# Design review: a nanobody against UPF0250 protein EYN54_08210

Target, from Methylococcales: MTEHTSLLDFPCSFALKVVGHSSPTLKDTVLTIIQNHVAEIDKSTVKSRPSKNGKYTALTVTIVATSQVQLDAIYHDLTDCDAIVMAL

Starting nanobody (VHH): QVQLQESGGGLVQPGGSLRLSCAASGSISSFHQVGWYRQDPGKGRELVALIASYGFTKYAGSVKGRFTISRDNAKNTVYLEMSSLKPEDTAVYYCNAQQLDEDDDVASFWGQGTQVTVSS

The predicted pose of the binder on its target:
Amino acid sequence: MTEHTSLLDFPCSFALKVVGHSSPTLKDTVLTIIQNHVAEIDKSTVKSRPSKNGKYTALTVTIVATSQVQLDAIYHDLTDCDAIVMAL
Amino acid sequence: QVQLQESGGGLVQPGGSLRLSCAASGSISSFHQVGWYRQDPGKGRELVALIASYGFTKYAGSVKGRFTISRDNAKNTVYLEMSSLKPEDTAVYYCNAQQLDEDDDVASFWGQGTQVTVSS
């Protein structure tokens, strides 16, 4: 359900799902990008799942989102990364 | 089963405006990520504008301020409003929609393309 219009009440816990090309460096790449925009990531809560066909890996990274500007900056940087296919 | 139908291309004078539409059909009503790309003959496709989760948008530097991407989820349609068109905007414009299935595999769909020609 998508939702393309939602009103978030900040600050909030926000689960970013990032899908990228499977590689041993994808997780570190994604976390480095997100870490530039958030105070802390509890890395023990990061979830990783390879896709059924093995070409992709989905990461779920939970953050405390503090503003729409912050979220937009994270999405901008994730979508600029060639290793990343989509951010949800 | 998903089909994308682009429309709205055509011939326009420099400084003119066009609105491109990308209508999806089939069994789903939304996509996780939709982008407009353009391609000159013999070159790769260049991202022009992207719309993704909760309305995040991103634009190529060459079109910022002139193009606006938007999505109408009820109509399962994505638009590209193009204004202040320049000859260098001449290209075939393609809609790409991406969907993540329940197994985290990516399904990617392309439309057939619509020609935009900006001629002096």
């Amino acid at each position: 359900m998508t939702e393309h219009t939602s009103l978030l009440d900040f600050p909030c816990s926000f689960a970013l799902k990032v899908v990228g090309h499977s590689s041993p460096t994808l997780k570190d790449t994604v976390l480095t990008i997100i870490q530039n925009h958030v105070a802390e990531i509890d890395k023990s809560t990061v979830k990783s799942r390879p896709s059924k066909n093995g070409k992709y890996t989905a990461l779920t990274v939970t953050i405390v989102a503090t503003s729409q500007v912050q979220l937009d900056a994270i999405y901008h940087d994730l979508t600029d990364c060639d290793a990343i296919v989509m951010a949800l | 089963q998903v089909q994308l139908q682009e429309s709205g291309g055509g011939l326009v004078q420099p400084g003119g405006s066009l609105r491109l539409s990308c209508a999806a059909s089939g069994s789903i009503s939304s996509f996780h990520q939709v982008g407009w790309y353009r391609q000159d003959p013999g070159k790769g496709r260049e991202l022009v504008a992207l719309i993704a989760s909760y309305g995040f948008t991103k634009y190529a530097g060459s079109v910022k301020g002139r193009f606006t991407i938007s999505r109408d989820n009820a109509k399962n349609t994505v638009y590209l409003e193009m204004s202040s068109l320049k000859p260098e905007d001449t290209a075939v414009y393609y809609c790409n929609a991406q969907q993540l299935d329940e197994d985290d595999d990516v399904a990617s769909f392309w439309g057939q393309g619509t020609q935009v020609t900006v001629s002096s």

The site spans a helix, a sheet and nearby loops of the target. At the start, the binder's CDR2 lies along the helix at target D72, Y75, H76, T79 and D80, while CDR1 meets target V85, M86 and L88. CDR3 crosses the sheet, bringing acidic residues to target K17, R49 and the loop from S51 to N53.

Numbering is sequential along each chain and follows no antibody scheme. All structures and binding outcomes here are computed predictions, with nothing measured in an assay. Each mutant is built on and compared with the current lead, initially the starting nanobody.

## 1. S30P and S53V

Predicted affinity after S30P and S53V stands about level with that of the current lead. Binder position 30, in CDR1, has no steady target contact as either residue. In CDR2, valine gives up the hydrogen bond from S53 to the target's A87 backbone and the packing on L88, so those contacts appear dispensable. Neither replacement is kept.

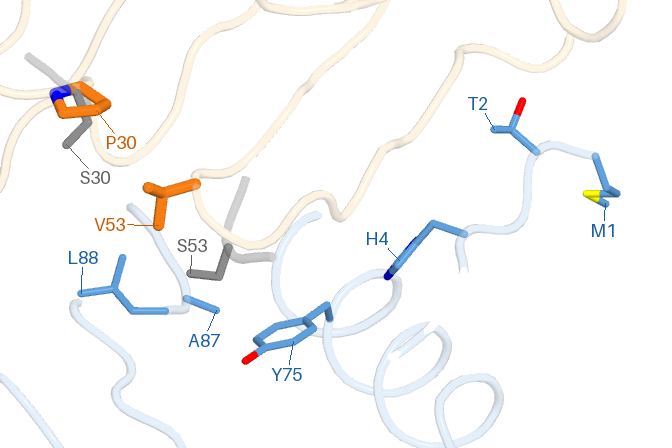
S53V and S30P near target Y75, A87 and L88, with old side chains in gray, new ones in orange and target residues in blue. Dashes in these pictures mark polar contacts in a single prediction; the text follows the consensus of the predictions, so the two can differ.

## 2. F56M and D105Y

The bottom line on F56M with D105Y is poorer predicted binding. Methionine in CDR2 still touches target D72, H76 and T79 but loses Y75. In CDR3, tyrosine packs on target N53 and Y56, forfeiting the hydrogen bonds that D105 makes to S51 and N53. Binder K58 also switches its salt bridge from target D80 to D82. Either replacement could be responsible, and both are dropped.

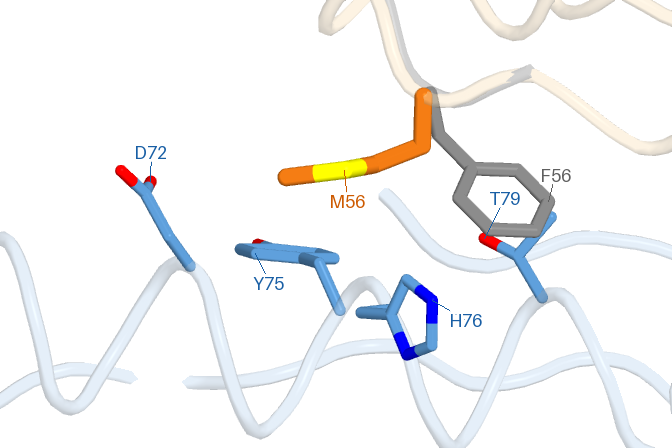
F56M beside target D72, Y75, H76 and T79, with the old binder laid onto the new pose.

## 3. F56Y

F56Y gives essentially no change in predicted binding. The ring stays against target Y75 and H76 but leaves D72 and T79, and the added hydroxyl finds no hydrogen-bond partner on the target. Either aromatic residue seems to serve here, and the lead keeps F56.

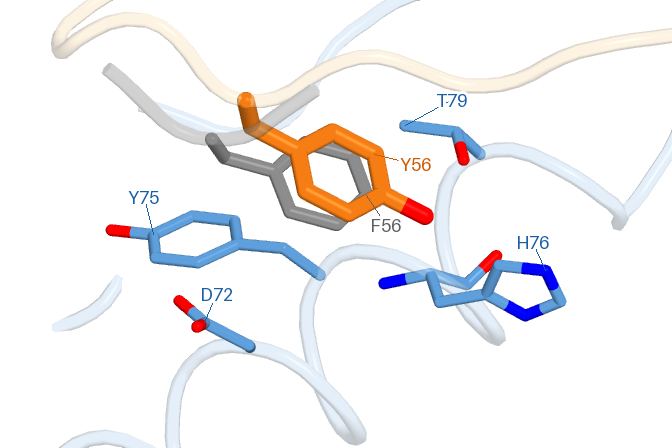
F56Y against target D72, Y75, H76 and T79.

## 4. V106Y

V106Y seems to diminish affinity in the model. Tyrosine retains the valine's packing on target Y56, V85 and M86 and adds V19. Elsewhere in CDR3, however, E102 and D103 lose their backbone hydrogen bonds to target R49 and K52, and D104 leaves S51. The larger ring probably displaces the loop, costing more than the extra packing returns. V106 stays.

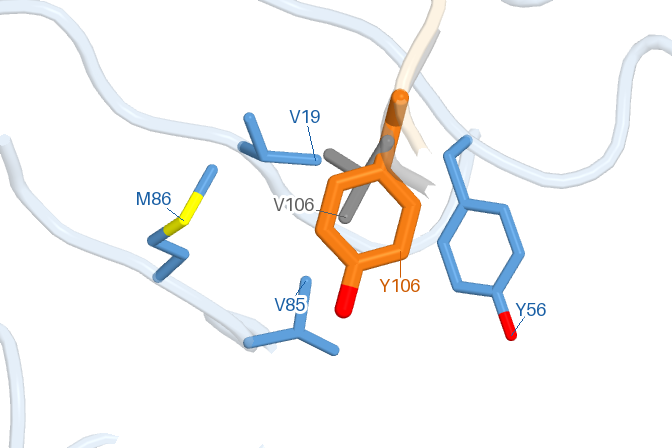
V106Y among target V19, Y56, V85 and M86, with the old binder laid onto the new pose.

## 5. H32K

Introducing H32K into CDR1 leaves predicted affinity about unchanged. Histidine packs on target L88, and lysine reaches M86 as well. Its long aliphatic stem can plausibly cover these hydrophobic residues, but it forms no salt bridge with the target. The replacement is not kept.

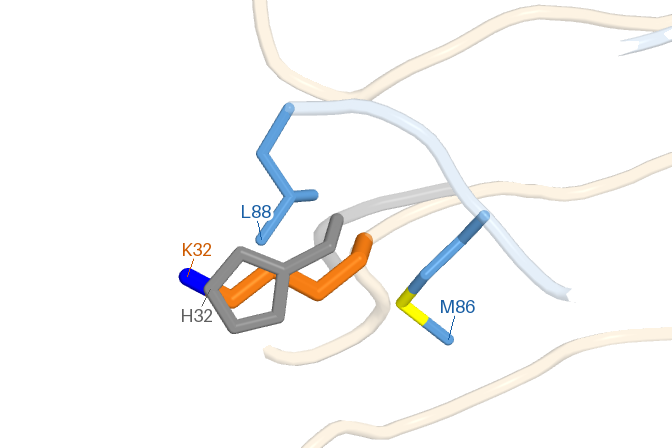
H32K next to target M86 and L88.

## 6. S53D and D104S

Predicted affinity after S53D and D104S falls below that of the current lead. Aspartate at binder position 53 loses target A87 and L88. Serine at 104 exchanges the salt bridges with target K17 and R49 for a hydrogen bond to R49, and binder E102 loses its backbone bond.

Mutant 1 sheds the same S53 contacts without evident cost, so the missing charge at 104 is the likelier cause, though the new charge at 53 may contribute. Both replacements are dropped.

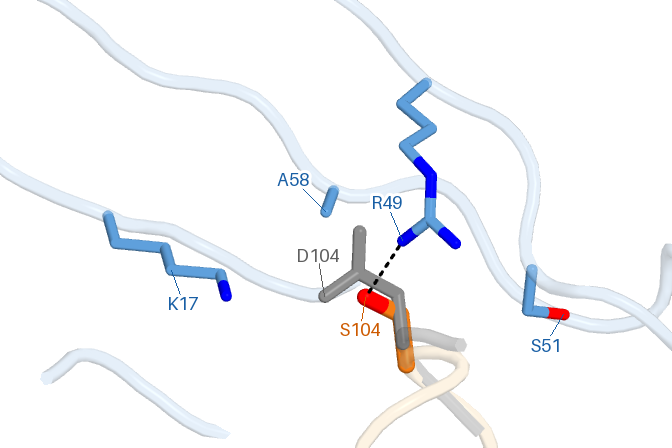
D104S with target K17, R49, S51 and A58.

## 7. Y54N, F56Y and Q98Y

For Y54N, F56Y and Q98Y together, the bottom line is far poorer predicted binding. The model cannot place this mutant reliably, so its contacts are unknown. In the lead, binder Y54 and F56 both rest on target Y75, while Q98 in CDR3 only grazes V85 and M86. Since F56Y alone is tolerated, suspicion falls on the ring removed at 54, the ring added at 98, or the combination. None is kept.

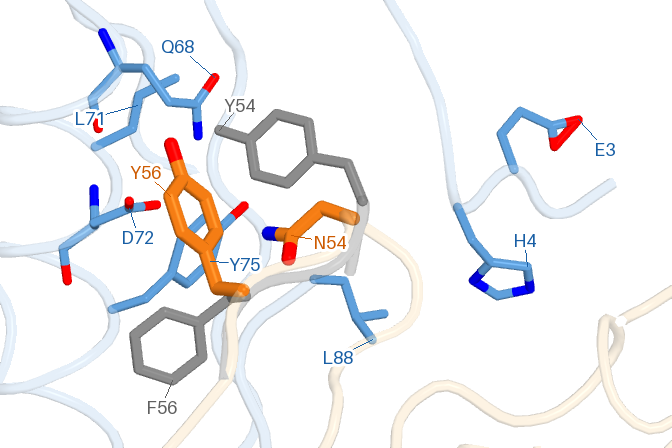
F56Y and Y54N near target Q68, L71, D72, Y75 and L88, with the mutant laid onto the earlier design's pose.

## 8. Q98K

Q98K makes a better binder by prediction. Where glutamine hardly reaches target V85 and M86, lysine packs on both, and binder K58 gains a further hydrogen bond to target T79. K98 makes no salt bridge with the target, so the benefit probably comes from its longer carbon chain lying on this hydrophobic patch. This mutant becomes the current lead.

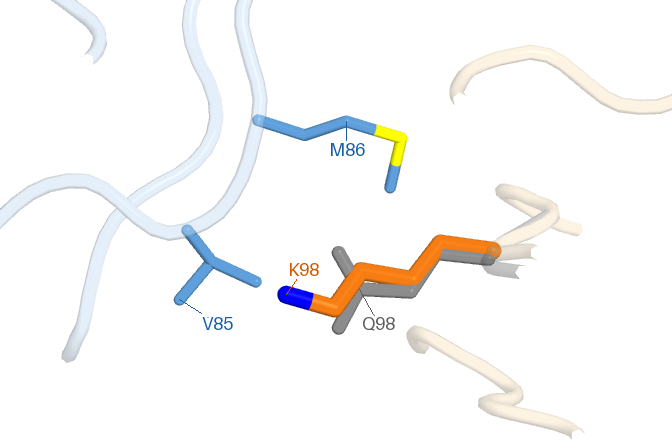
Q98K against target V85 and M86.

## 9. F56M and K58R

F56M with K58R appears to lower predicted affinity. Methionine retains target D72 and Y75 but loses H76. Arginine, also in CDR2, preserves the salt bridge to target D80, yet gives up the lysine's packing on H76 and its hydrogen bonds to T79. A looser hold on the helix may explain the result, but the replacements cannot be separated. Neither is kept.

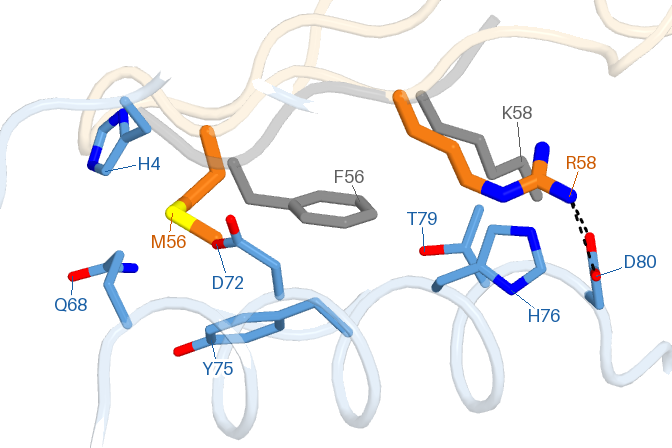
K58R and F56M along target D72, Y75, H76, T79 and D80.

## 10. Y54W

Introducing Y54W has little effect on predicted affinity. In the current lead, binder Y54 packs on target F14, Q68 and Y75 and hydrogen-bonds to D72. Tryptophan retains Y75 but exchanges the rest for A87 and L88, while binder S53 loses L88. The trade looks even, and the lead stands.

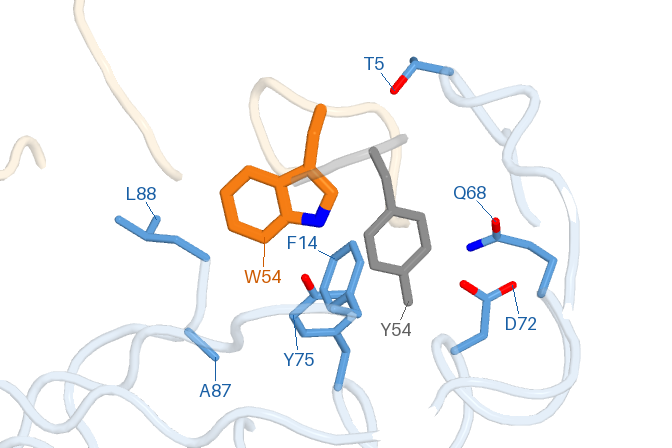
Y54W among target F14, Q68, D72, Y75, A87 and L88.

## 11. A52N, G55L and K58R

With A52N, G55L and K58R in CDR2, predicted affinity stands below that of the current lead. Asparagine adds a hydrogen bond to the target's A87 backbone, and leucine, like the glycine before it, makes no steady contact. Arginine maintains the lysine's interactions with target H76, T79 and D80. These contacts do not explain the decline. K58R also occurs in mutant 9 but is never tested alone. All three are dropped.

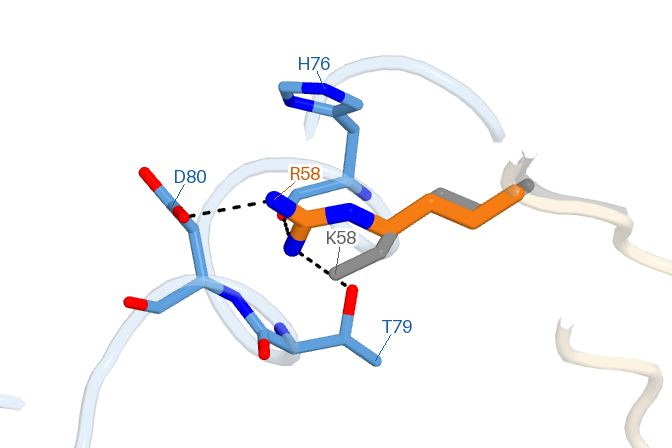
K58R beside target H76, T79 and D80.

## 12. A52N, Y54W and F56M

The bottom line on A52N, Y54W and F56M is improved predicted binding. Unlike alanine, N52 packs on target Y75 and L88 and bonds to the A87 backbone. W54 leaves target Q68, D72 and Y75 to pack on L8, F14 and L88. M56 moves from target D72 and H76 to F14 and L71, keeping Y75, which now also accepts packing from binder L50 and a hydrogen bond with Q33.

CDR2 appears to settle onto a more hydrophobic surface, suited to a broad indole and a flexible methionine. Each replacement has appeared earlier in a neutral or poorer mutant, which suggests that their value depends on their neighbors. All three enter the current lead.

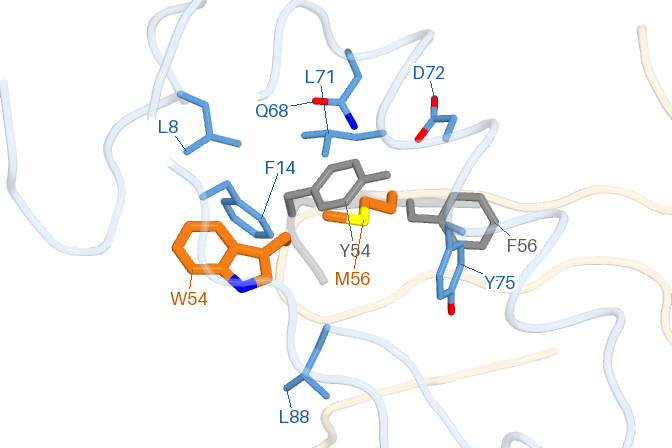
Y54W and F56M with target L8, F14, L71, Y75 and L88.

## 13. Q33F, Y59Q and V106F

Q33F, Y59Q and V106F yield a far worse predicted binder, with no trustworthy pose to inspect. Phenylalanine cannot make the side-chain hydrogen bonds that link Q33 in CDR1 to target Y75 and the V85 backbone. A ring at binder position 106 may crowd CDR3, as inferred for V106Y. Binder Y59 only brushes target H76. No single cause is established, and the lead stands.

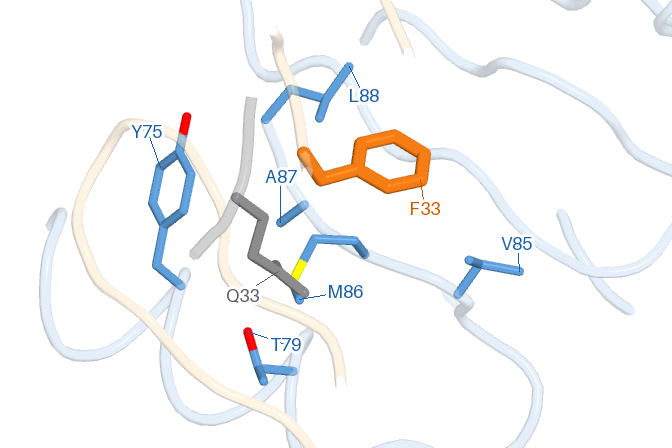
Q33F near target Y75, T79, V85, M86, A87 and L88.

## 14. G55L and K58M

G55L with K58M seems to enhance modelled affinity. Binder G55 scarcely contacts target Q68 and D72, whereas leucine packs on L7, a contact it lacks in mutant 11. M58 retains the lysine's packing on target Y75 and H76 but gives up the T79 backbone hydrogen bond and the D80 salt bridge.

That salt bridge is therefore expendable in this setting. Extending the hydrophobic contact may more than repay it, although neither replacement can be credited alone. The pair is carried into the current lead.

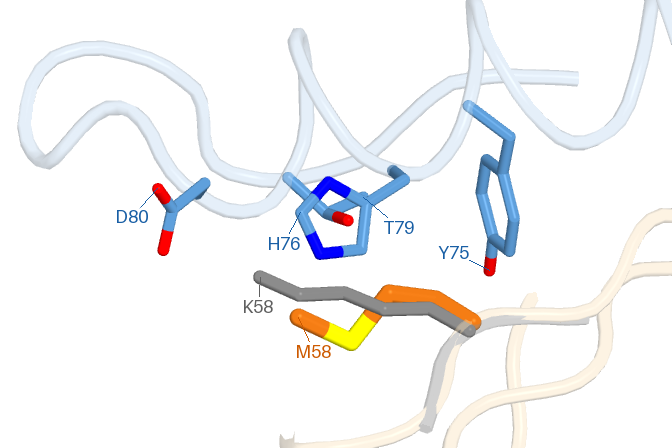
K58M beside target Y75, H76, T79 and D80.

## 15. I51P, D103H and V106E

Introducing I51P, D103H and V106E greatly decreases predicted affinity, and the binder's placement becomes too uncertain to read. Binder I51 makes only glancing contact with target Y75, but proline could distort the strand entering CDR2. Glutamate would put a charge where V106 packs on target Y56, V85 and M86. Binder D103 bonds to target K52 through its backbone, which histidine could in principle preserve. These explanations remain inferences, and none of the replacements is kept.

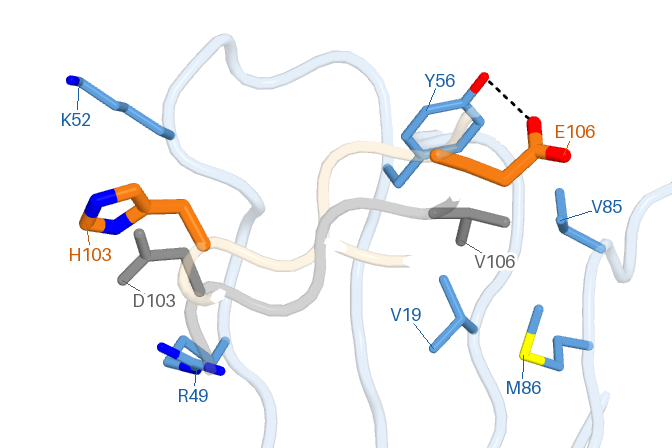
V106E and D103H near target V19, R49, K52, Y56, V85 and M86.

## 16. D103W

Predicted affinity after D103W is about level with that of the current lead. Like aspartate, tryptophan packs on target K52 and maintains the backbone-to-backbone hydrogen bond. Such a large change in size and charge having so little effect suggests that the main chain matters most at this CDR3 position. The lead keeps D103.

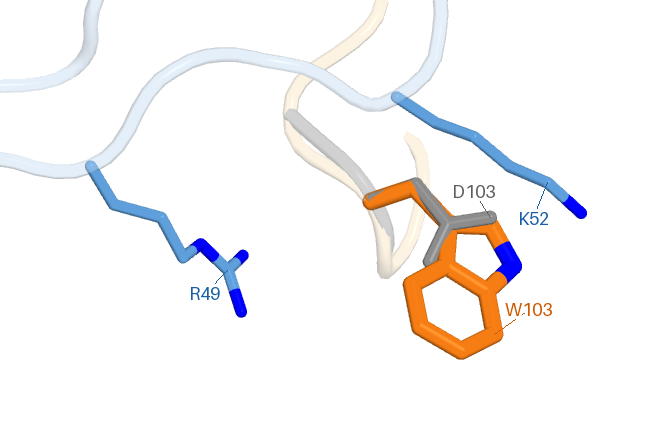
D103W beside target R49 and K52.

## The final design

The best design overall is mutant 14, carrying A52N, Y54W, G55L, F56M, K58M and Q98K. It is predicted to bind far better than the starting nanobody, and its modelled interface is confident.

Final sequence: QVQLQESGGGLVQPGGSLRLSCAASGSISSFHQVGWYRQDPGKGRELVALINSWLMTMYAGSVKGRFTISRDNAKNTVYLEMSSLKPEDTAVYYCNAKQLDEDDDVASFWGQGTQVTVSS

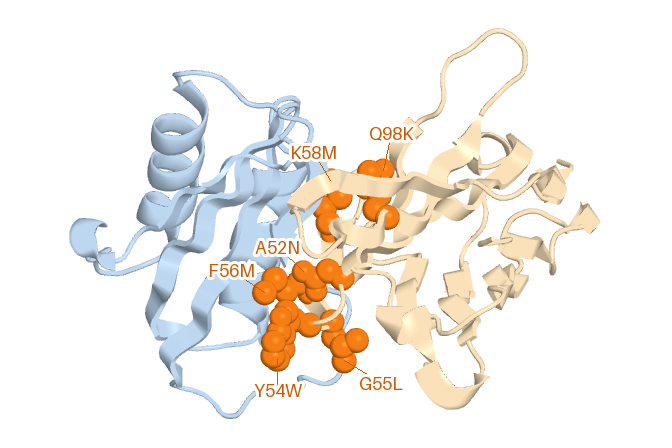
The whole final complex, with the target in pale blue, the binder in pale orange and side chains that differ from the start as orange spheres.

## What this target wants from a binder

The predictions favor a largely hydrophobic CDR2 over target L7, L8, F14, L71, Y75 and L88. Binder W54, L55, M56 and M58 supply that surface, with N52 bonding to the target's A87 backbone and Q33 to Y75. The CDR2 gains come from combinations, so these residues are best transferred together.

In CDR3, the predictions favor the long side chain of K98 and a compact hydrophobic residue at 106, both against target V85 and M86, with binder L100 covering K17 and V19. They also support keeping an acidic residue at 104 for target K17 and R49, and D105 for S51 and N53, although neither is tested alone. Binder positions 32 and 103 look tolerant.

The clearest thing to avoid is a bulky ring at binder position 106. Arginine at 58, phenylalanine at 33, asparagine at 54, tyrosine at 98, proline at 51 and glutamate at 106 also warrant caution, though each appears only alongside other replacements in mutants predicted to bind worse.